We start with a nanobody that sits against an alpha/beta hydrolase family protein from Microbacterium, its CDR3 loop lying along a stretch near the target's N terminus.

Here is the target: MDAERTQLSFRIFGTPGAERLVVLVGAGDTSTVDPSAVVTAARDIRILAVALTGAAIDDPGTFGSQTPAEQTATALADLVREQLGLDASDEDPRTAGILAYRAAGDVALRATKELGEVVDRLALVAVPLPEGPLDRDDLGGLIEGVTANTLIMNGRRDGEAGADAASWYRDHIASAHVEIVPQDDPLSLTDVWDRVLSHVAPGTERSPSSDAS

And here is the starting binder: QVQLQESGGGTVQPGGSLKLSCSAAPEVTLSSYDMGWFRQAPGQEREFVAGISSYNGKTYYADSVKGRFTISRDNAMNAVYLQMNSVKAEDTAVYYCAARVEHYTNWLPENFDYWGQGTQVTVSS

Predicted structure:
Amino acid sequence: MDAERTQLSFRIFGTPGAERLVVLVGAGDTSTVDPSAVVTAARDIRILAVALTGAAIDDPGTFGSQTPAEQTATALADLVREQLGLDASDEDPRTAGILAYRAAGDVALRATKELGEVVDRLALVAVPLPEGPLDRDDLGGLIEGVTANTLIMNGRRDGEAGADAASWYRDHIASAHVEIVPQDDPLSLTDVWDRVLSHVAPGTERSPSSDAS
Amino acid sequence: QVQLQESGGGTVQPGGSLKLSCSAAPEVTLSSYDMGWFRQAPGQEREFVAGISSYNGKTYYADSVKGRFTISRDNAMNAVYLQMNSVKAEDTAVYYCAARVEHYTNWLPENFDYWGQGTQVTVSS
């Protein structure tokens, strides 16, 4: 199976031509919807919103071959490079912030590792703990190489992506910070969008005036 | 609903040139869509020929047409073109213009939402 069979569905929103690229990685069609157009519009950013298929998330693949998650992560890394205008002739690397929402965590983390220093900021929002000890060992080893300044945001009452999951990711990512949100409902991107953007797109706020007061 | 209309098809000799056009009603802004040209010969499946992305204007070509065909877009005329040069007998097909709302990293017919009726191109001496 090659890259021609691995496809990504995506949308681009925010400010056309903005220098800062933010990559939103989620599962299903709703992951290409702007979590809050008002909050997004307050920043000079482009958002590449990618919707992962179910196969990219939970298909174990064929023994001896790249998994669908691995293939999808490579396709995502290629798409990010394209959006940044990176090719073999670029001398100054451009960077992006990546955020992963819930089930998209595995693919997004693999893509982040593959992209290396291209990704300077990472946010893991409600990303669950890997289910089994072998899956944890595999992912844990991979993400120890992630150098991005990482924000981990989980809901206090989230059974799949609670404090234990946040601690696990923090323990495996060198420059990680945890914020636990005290909510009764599952954590949504809409609720935390301003905070997430402040991390993955620092210094991009539009000034409502030139006055510093 | 986007309704696409192809024109410019016809008979052309091998090695010749032909320019296909794809247009839509004025209320439809084609530059907002990824646009593709596809073709279908008798007994064959519909295949990708050329595409142009709305988000960066980059063009894509099937290997069989690279260097011979050029896709372009004219925003003022609200039209997309396929310039066919150095045509060969195997280019004989019905050519379709197609548009899609979502972006995809590949150019598969099933990813396209709107299709024209097709225009026949026949390469014969």
């Amino acid at each position: 199976m090659d890259a021609e069979r691995t496809q990504l569905s995506f949308r681009i929103f925010g400010t056309p031509g903005a220098e800062r690229l933010v990559v939103l990685v989620g599962a299903g069609d709703t992951s290409t919807v702007d979590p809050s157009a008002v909050v997004t519009a307050a920043r000079d950013i482009r958002i590449l919103a990618v919707a992962l298929t179910g196969a990219a998330i939970d298909d174990p693949g064929t023994f001896g071959s790249q998994t669908p998650a691995e293939q999808t992560a490579t396709a995502l890394a290629d798409l990010v490079r394209e959006q940044l205008g990176l090719d073999a002739s670029d001398e100054d690397p451009r960077t992006a912030g990546i955020l992963a929402y819930r089930a998209a965590g595995d693919v997004a983390l693999r893509a982040t590792k593959e992209l290396g220093e291209v990704v300077d900021r990472l946010a893991l929002v409600a990303v669950p703990l890997p289910e089994g000890p072998l899956d944890r060992d595999d992912l844990g080893g991979l993400i120890e190489g992630v150098t991005a300044n990482t924000l981990i945001m989980n809901g206090r009452r989230d059974g799949e992506a609670g404090a234990d999951a946040a601690s696990w990711y923090r323990d495996h990512i060198a420059s990680a910070h945890v914020e636990i949100v005290p909510q009764d409902d599952p954590l949504s991107l809409t609720d935390v969008w301003d905070r997430v953007l402040s991390h993955v797109a620092p210094g991009t706020e539009r000034s409502p005036s030139s006055d510093a007061s | 609903q986007v309704q696409l209309q192809e024109s410019g098809g016809g008979t052309v000799q091998p090695g010749g040139s032909l320019k296909l056009s794809c247009s839509a009603a004025p209320e439809v802004t084609l530059s907002s869509y990824d646009m593709g040209w596809f073709r279908q010969a008798p007994g064959q499946e519909r295949e990708f020929v050329a595409g142009i992305s709305s988000y960066n204007g980059k063009t894509y070509y099937a290997d069989s047409v690279k260097g011979r065909f050029t896709i372009s877009r004219d925003n003022a005329m609200n039209a997309v073109y396929l310039q066919m040069n150095s045509v060969k007998a195997e280019d004989t097909a019905v050519y379709y213009c197609a548009a899609r709302v979502e972006h995809y990293t590949n150019w598969l017919p099933e990813n396209f939402d709107y299709w024209g009726q097709g225009t026949q191109v026949t390469v014969s001496s």

The structures and the changes in binding all come from computation, not from lab measurements. Numbering runs sequentially along each chain and follows no antibody scheme.

In CDR3, H103 and T105 make backbone-to-backbone hydrogen bonds with target F10 and L8, much as neighbouring strands do. Binder E102 forms a salt bridge with target R11, while binder Y104, N106 and N111 gather around target Q7. From CDR2, Y55 rests on target F10 and I12, and K58 pairs with target E82. Each candidate mutates the best design so far, which we'll call the parent.

We begin with E102T, H103V and N106H, at residues that touch target R11, F10 and Q7, respectively. With these in place, we likely have a far poorer binder than the parent. The candidate cannot be placed reliably on the target. Losing the salt bridge may contribute, but we can't separate the three mutations.

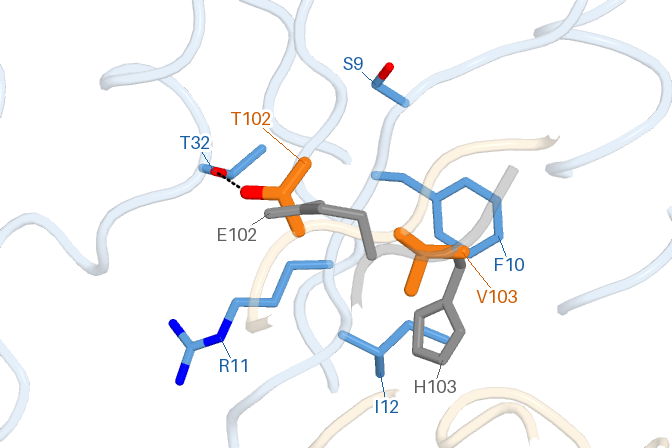
Binder mutations H103V and E102T, with old side chains in gray, new ones in orange, and target residues including F10 and R11 in blue. In every panel, a dashed line is a polar contact in that particular model; only those that persist from model to model count as bonds in the text.

Next come Y55L, E102V and Y104W. In the parent, Y55 covers target F10 and I12, E102 pairs with target R11, and Y104 lies against target Q7 and S9. This form is predicted to perform worse than the parent. Its placement is uncertain, though a lost aromatic ring, a lost charge and a bulkier ring are all plausible costs.

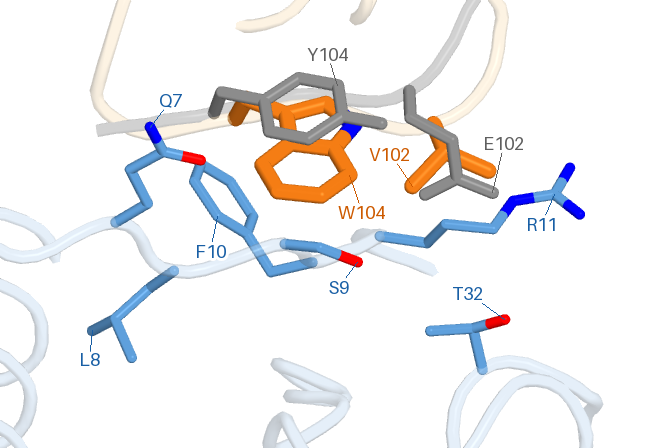
Y104W and E102V beside target Q7, S9 and R11.

Now take Y55W with H103I. Both original residues lean on target F10, and Y55 also reaches target I12. If we make these mutations, binding is probably badly compromised. No dependable pose emerges. Both replacements are hydrophobic, so I suspect this patch needs a particular shape as well as a greasy surface.

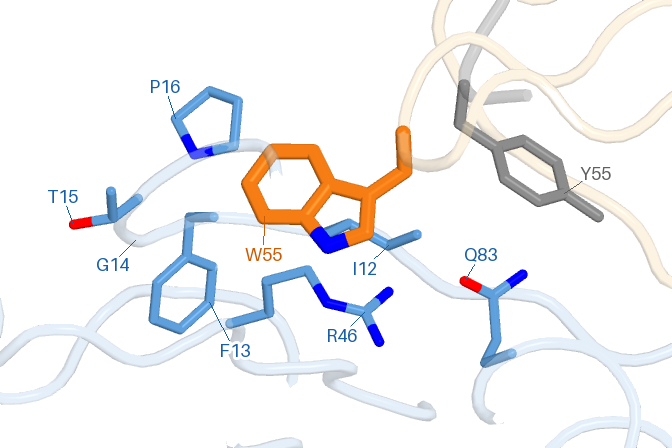
Y55W near target I12, F13 and Q83.

The next candidate combines Y60A and T105N. Y60 only grazes target E82, while T105 hydrogen-bonds to the backbone of target L8 and packs against target L8 and L79. Here's the takeaway: predicted binding improves greatly, and this becomes the parent.

N105 keeps the bonds to L8, adds one to the backbone of target T6, and now packs against target Q7 and L8. Nearby, binder N106 trades packing on Q7 for a hydrogen bond, and binder H103 picks up target R11. A60 has no lasting contact. Asparagine's amide reaches farther than threonine's hydroxyl and suits exposed backbone, so it is the tempting explanation, although the two mutations arrive together.

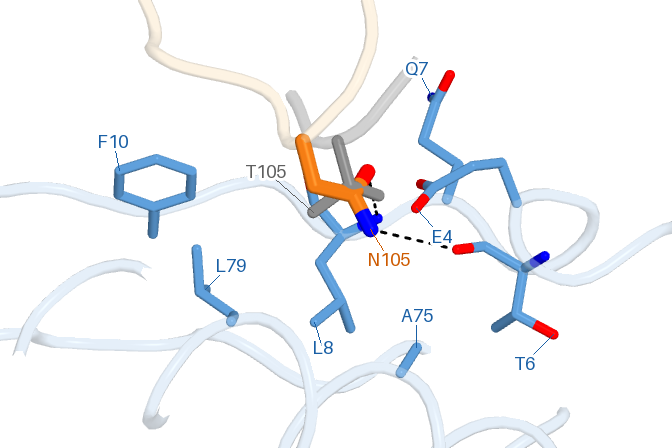
T105N among target T6, Q7, L8 and L79.

On this parent we try Y55L and N105F, replacing the ring over target F10 and I12 and the amide beside target T6 and L8. Checked in silico, it looks like a major downgrade. There is no trustworthy pose to inspect, but a phenylalanine side chain cannot make the amide's hydrogen bonds, which may be part of the cost.

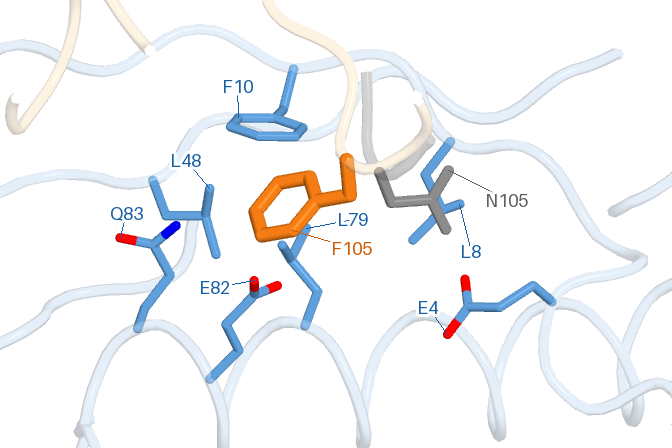
N105F laid onto the parent's pose, near target L8, F10 and L79.

What about V28T in CDR1 and S53V in CDR2? Neither original residue keeps contact with the target. Swap these in and we end up with a stronger predicted binder, so both are carried forward. The new residues don't engage the target either, and the contacts leave this gain unexplained.

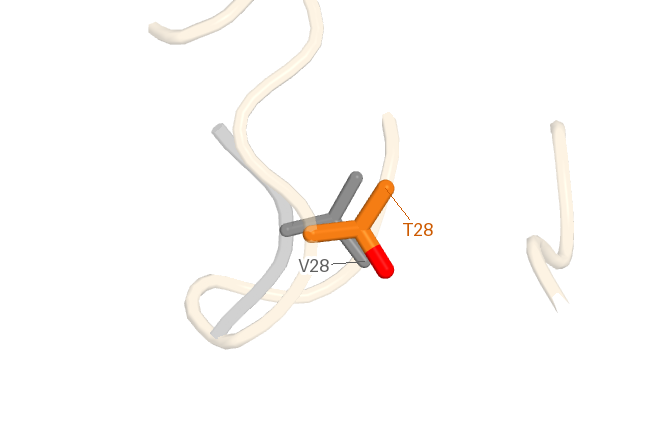
V28T, with no target residue close enough to draw.

Now we pair Y55L with N106Y. In the current parent, Y55 hydrogen-bonds to target Q83 as well as covering F10 and I12, and N106 hydrogen-bonds to target Q7. The result is likely a much poorer binder than the parent. Its position is unresolved. Leucine has no hydroxyl to offer Q83, and tyrosine may be too long to take over the bond to Q7.

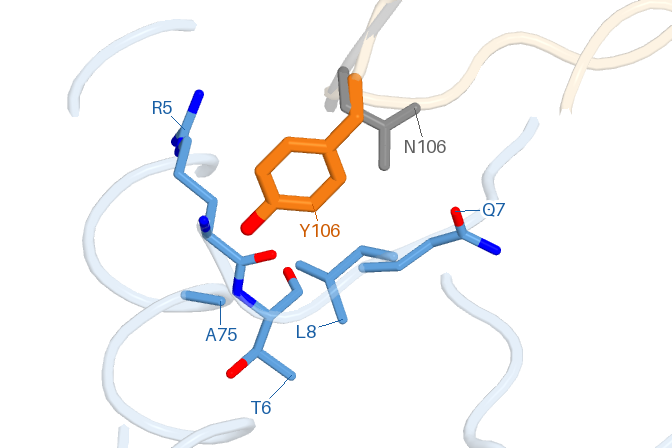
N106Y overlaid on the parent's pose, beside target R5, T6 and Q7.

S32R and V101E introduce two charges. S32 has no regular partner on the target, and V101 just brushes target R11. In the prediction, this form performs on a par with the parent, which we keep. R32 finds no partner and E101 still only brushes R11, although binder N105 gains packing against target R5. Apparently, a nearby opposite charge doesn't guarantee a salt bridge.

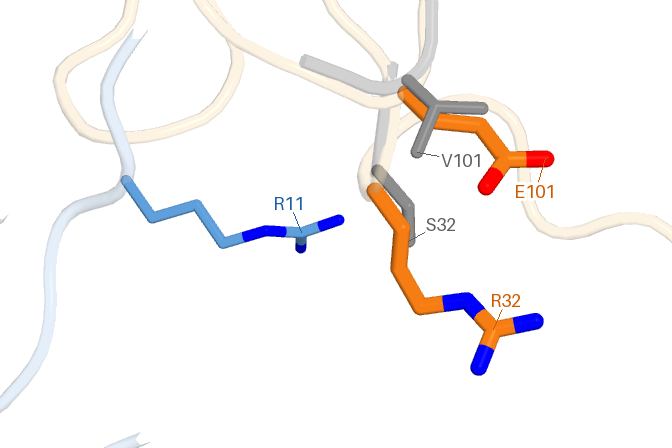
V101E and S32R, shown with target R11.

Consider T59P, H103Y and N105V. T59 makes no sustained contact, whereas H103 and N105 hold the target backbone at F10, L8 and T6. With these mutations, binding would probably suffer severely. We get no reliable view of the new contacts. Valine removes the amide, tyrosine adds bulk and proline constrains the backbone, and any of these could matter.

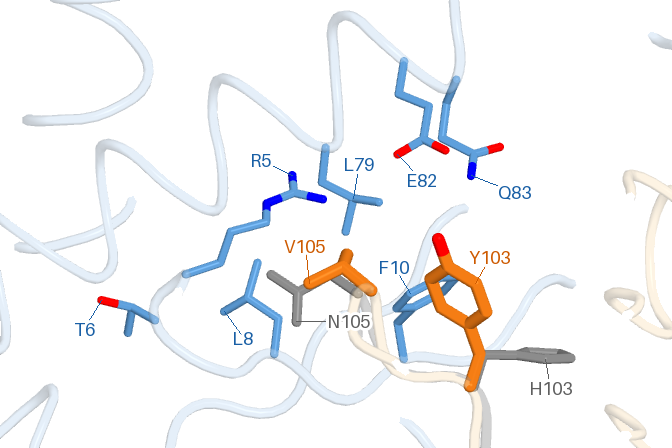
H103Y and N105V placed on the parent's pose, near target T6, L8 and F10.

Then we have Y55L, Y104F and N106S. Y55 touches target F10, I12 and Q83, Y104 touches target Q7 and S9, and N106 bonds to that same Q7. The takeaway is that computed binding deteriorates sharply. The pose is too uncertain to read, but all three side chains get smaller, which may weaken the CDR2 and CDR3 contacts at once.

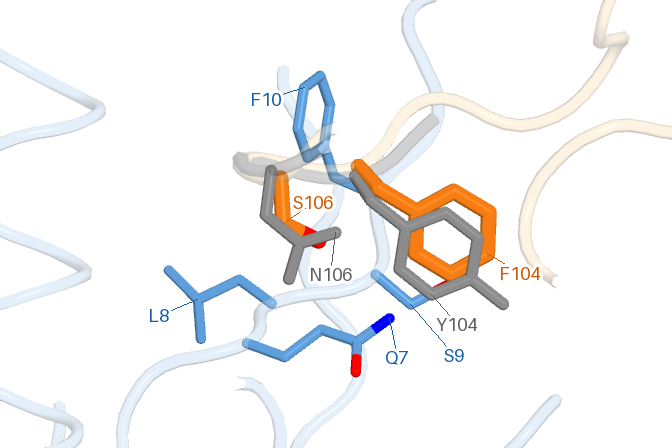
Y104F and N106S alongside target Q7, L8, S9 and F10.

E102V and N111R change the residues that form a salt bridge with target R11 and a hydrogen bond with target Q7. Evaluated computationally, the pair looks like a steep downgrade. The binder finds no convincing placement. Valine cannot pair with a charge, and arginine may fit poorly where a short amide sits in the parent.

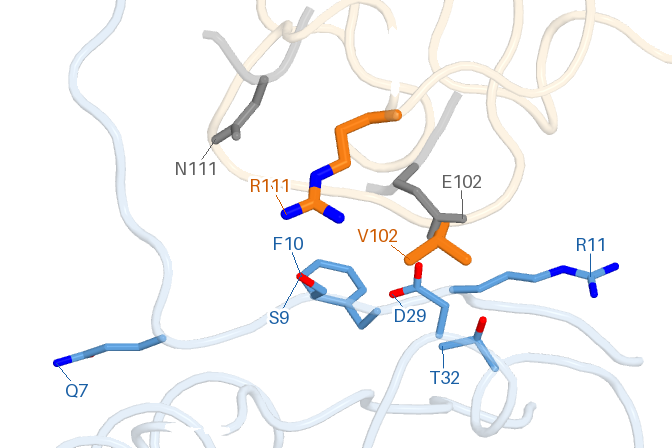
E102V and N111R with target Q7, R11 and D29.

E102K and N111T revisit those same partners of target R11 and Q7. Put them in and the binder is expected to end up much weaker than the parent. Again the geometry is unsettled. Lysine puts a positive charge near R11, and threonine may not reach Q7.

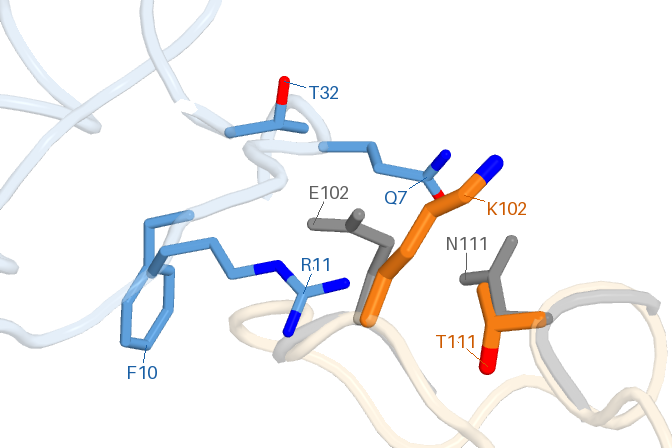
E102K and N111T superposed on the parent's pose, near target Q7 and R11.

Staying in CDR3, we try E102S, Y104L and N105D. The old residues span the target from R11, past S9, to the backbone of T6. This is likely a far poorer binder than the parent, with no well-defined pose. Aspartate resembles asparagine in shape, but its charged side chain cannot donate a hydrogen bond. That could hurt, as could losing the salt bridge or the ring.

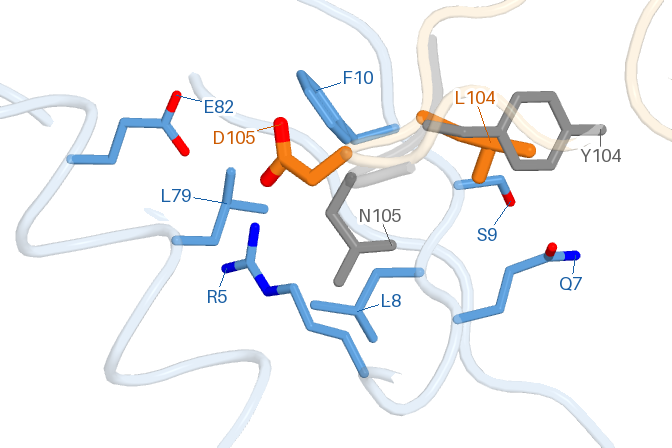
N105D and Y104L laid onto the parent's pose, beside target Q7, L8 and S9.

Here is E102K with N106V, altering the salt bridge to target R11 and a hydrogen bond to target Q7. As modelled, this form performs far worse than the parent. This time we can read the contacts. K102 forms a salt bridge with target D29, V106 packs against target R5 and Q7, and binder H103 loses its packing on R11. The new interactions apparently don't make up for the ones they displace.

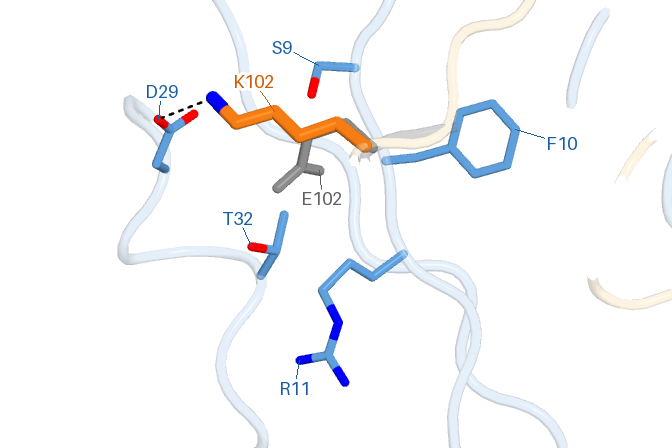
E102K with target R11, D29 and T32.

Now take G57D, A60Y and V101E. G57 and A60 have no persistent target contacts, and V101 lightly touches target R11. If we make all three mutations, binding is probably improved, and this candidate becomes the parent.

The restored Y60 packs against target E82 and hydrogen-bonds to it, while D57 and E101 make no stable contact. A tyrosine hydroxyl is a good partner for a carboxylate, so Y60 offers a visible explanation, but the added negative charges could also help indirectly.

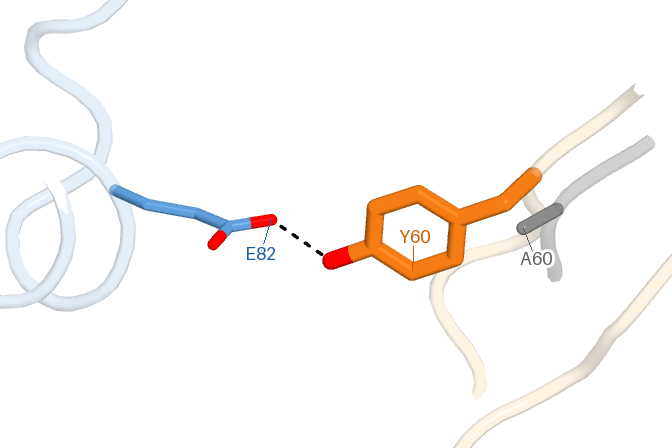
A60Y next to target E82.

Y55F and H103Y each exchange one aromatic side chain for another. Y55 contacts target F10, I12 and Q83, while H103 pairs with the backbone of target F10 and packs against F10 and R11. The message here is that predicted binding falls off greatly. Without a credible pose, we can only suspect the missing hydroxyl for Q83, the larger ring at binder position 103, or both.

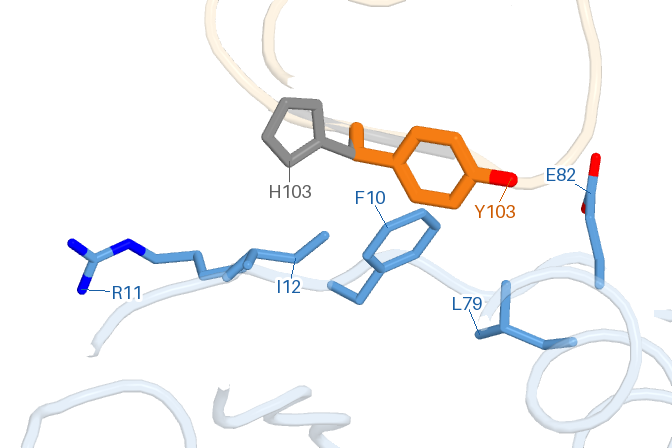
H103Y set onto the parent's pose, near target F10, R11 and I12.

With Y60D and Y104F, we change the tyrosine on target E82 and the one on target Q7 and S9. In silico it looks like a wash, so the parent stays. F104 preserves the packing, suggesting that the hydroxyl there is dispensable. D60 loses contact with E82, while binder N105 gains packing and a backbone hydrogen bond with target R5. So Y60 may be optional, or its loss may be offset.

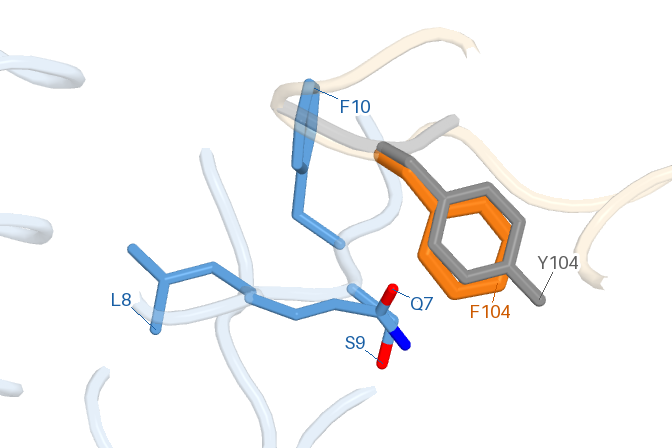
Y104F against target Q7 and S9.

The best design overall carries V28T, S53V, G57D, V101E and T105N, with position 60 back at its original tyrosine. It is predicted to bind far better than the starting design, and its interface is modelled with confidence.

Here is its sequence: QVQLQESGGGTVQPGGSLKLSCSAAPETTLSSYDMGWFRQAPGQEREFVAGIVSYNDKTYYADSVKGRFTISRDNAMNAVYLQMNSVKAEDTAVYYCAAREEHYNNWLPENFDYWGQGTQVTVSS

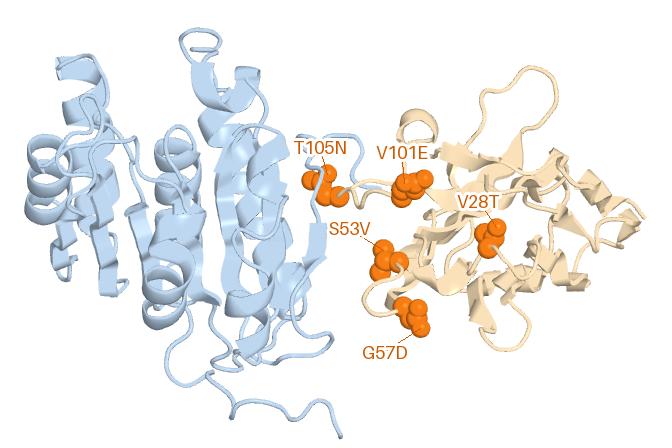
The whole final complex, with the target in pale blue, the binder in pale orange and side chains that differ from the start as orange spheres.

So what does this target want? The predictions favor a CDR3 that follows the target backbone from T6 to F10, with histidine at binder position 103 and asparagine at 105. They favor an aromatic ring at 104, either tyrosine or phenylalanine, and short amides at 106 and 111 to bond with target Q7. In CDR2, they favor tyrosine at 55, with a ring for target F10 and I12 and a hydroxyl for Q83. Target E82 is met by binder K58, which is never varied, and by Y60, which seems more negotiable.

The predictions also favor keeping binder E102. Every candidate that replaces it fares worse, although its salt bridge with target R11 is not among the final design's contacts. They argue against reversing that charge, putting hydrophobic side chains in place of the amides at 105 and 106, or reshaping 55 and 103, even with other aromatics. Because the mutations always come in groups, each of these preferences remains an inference.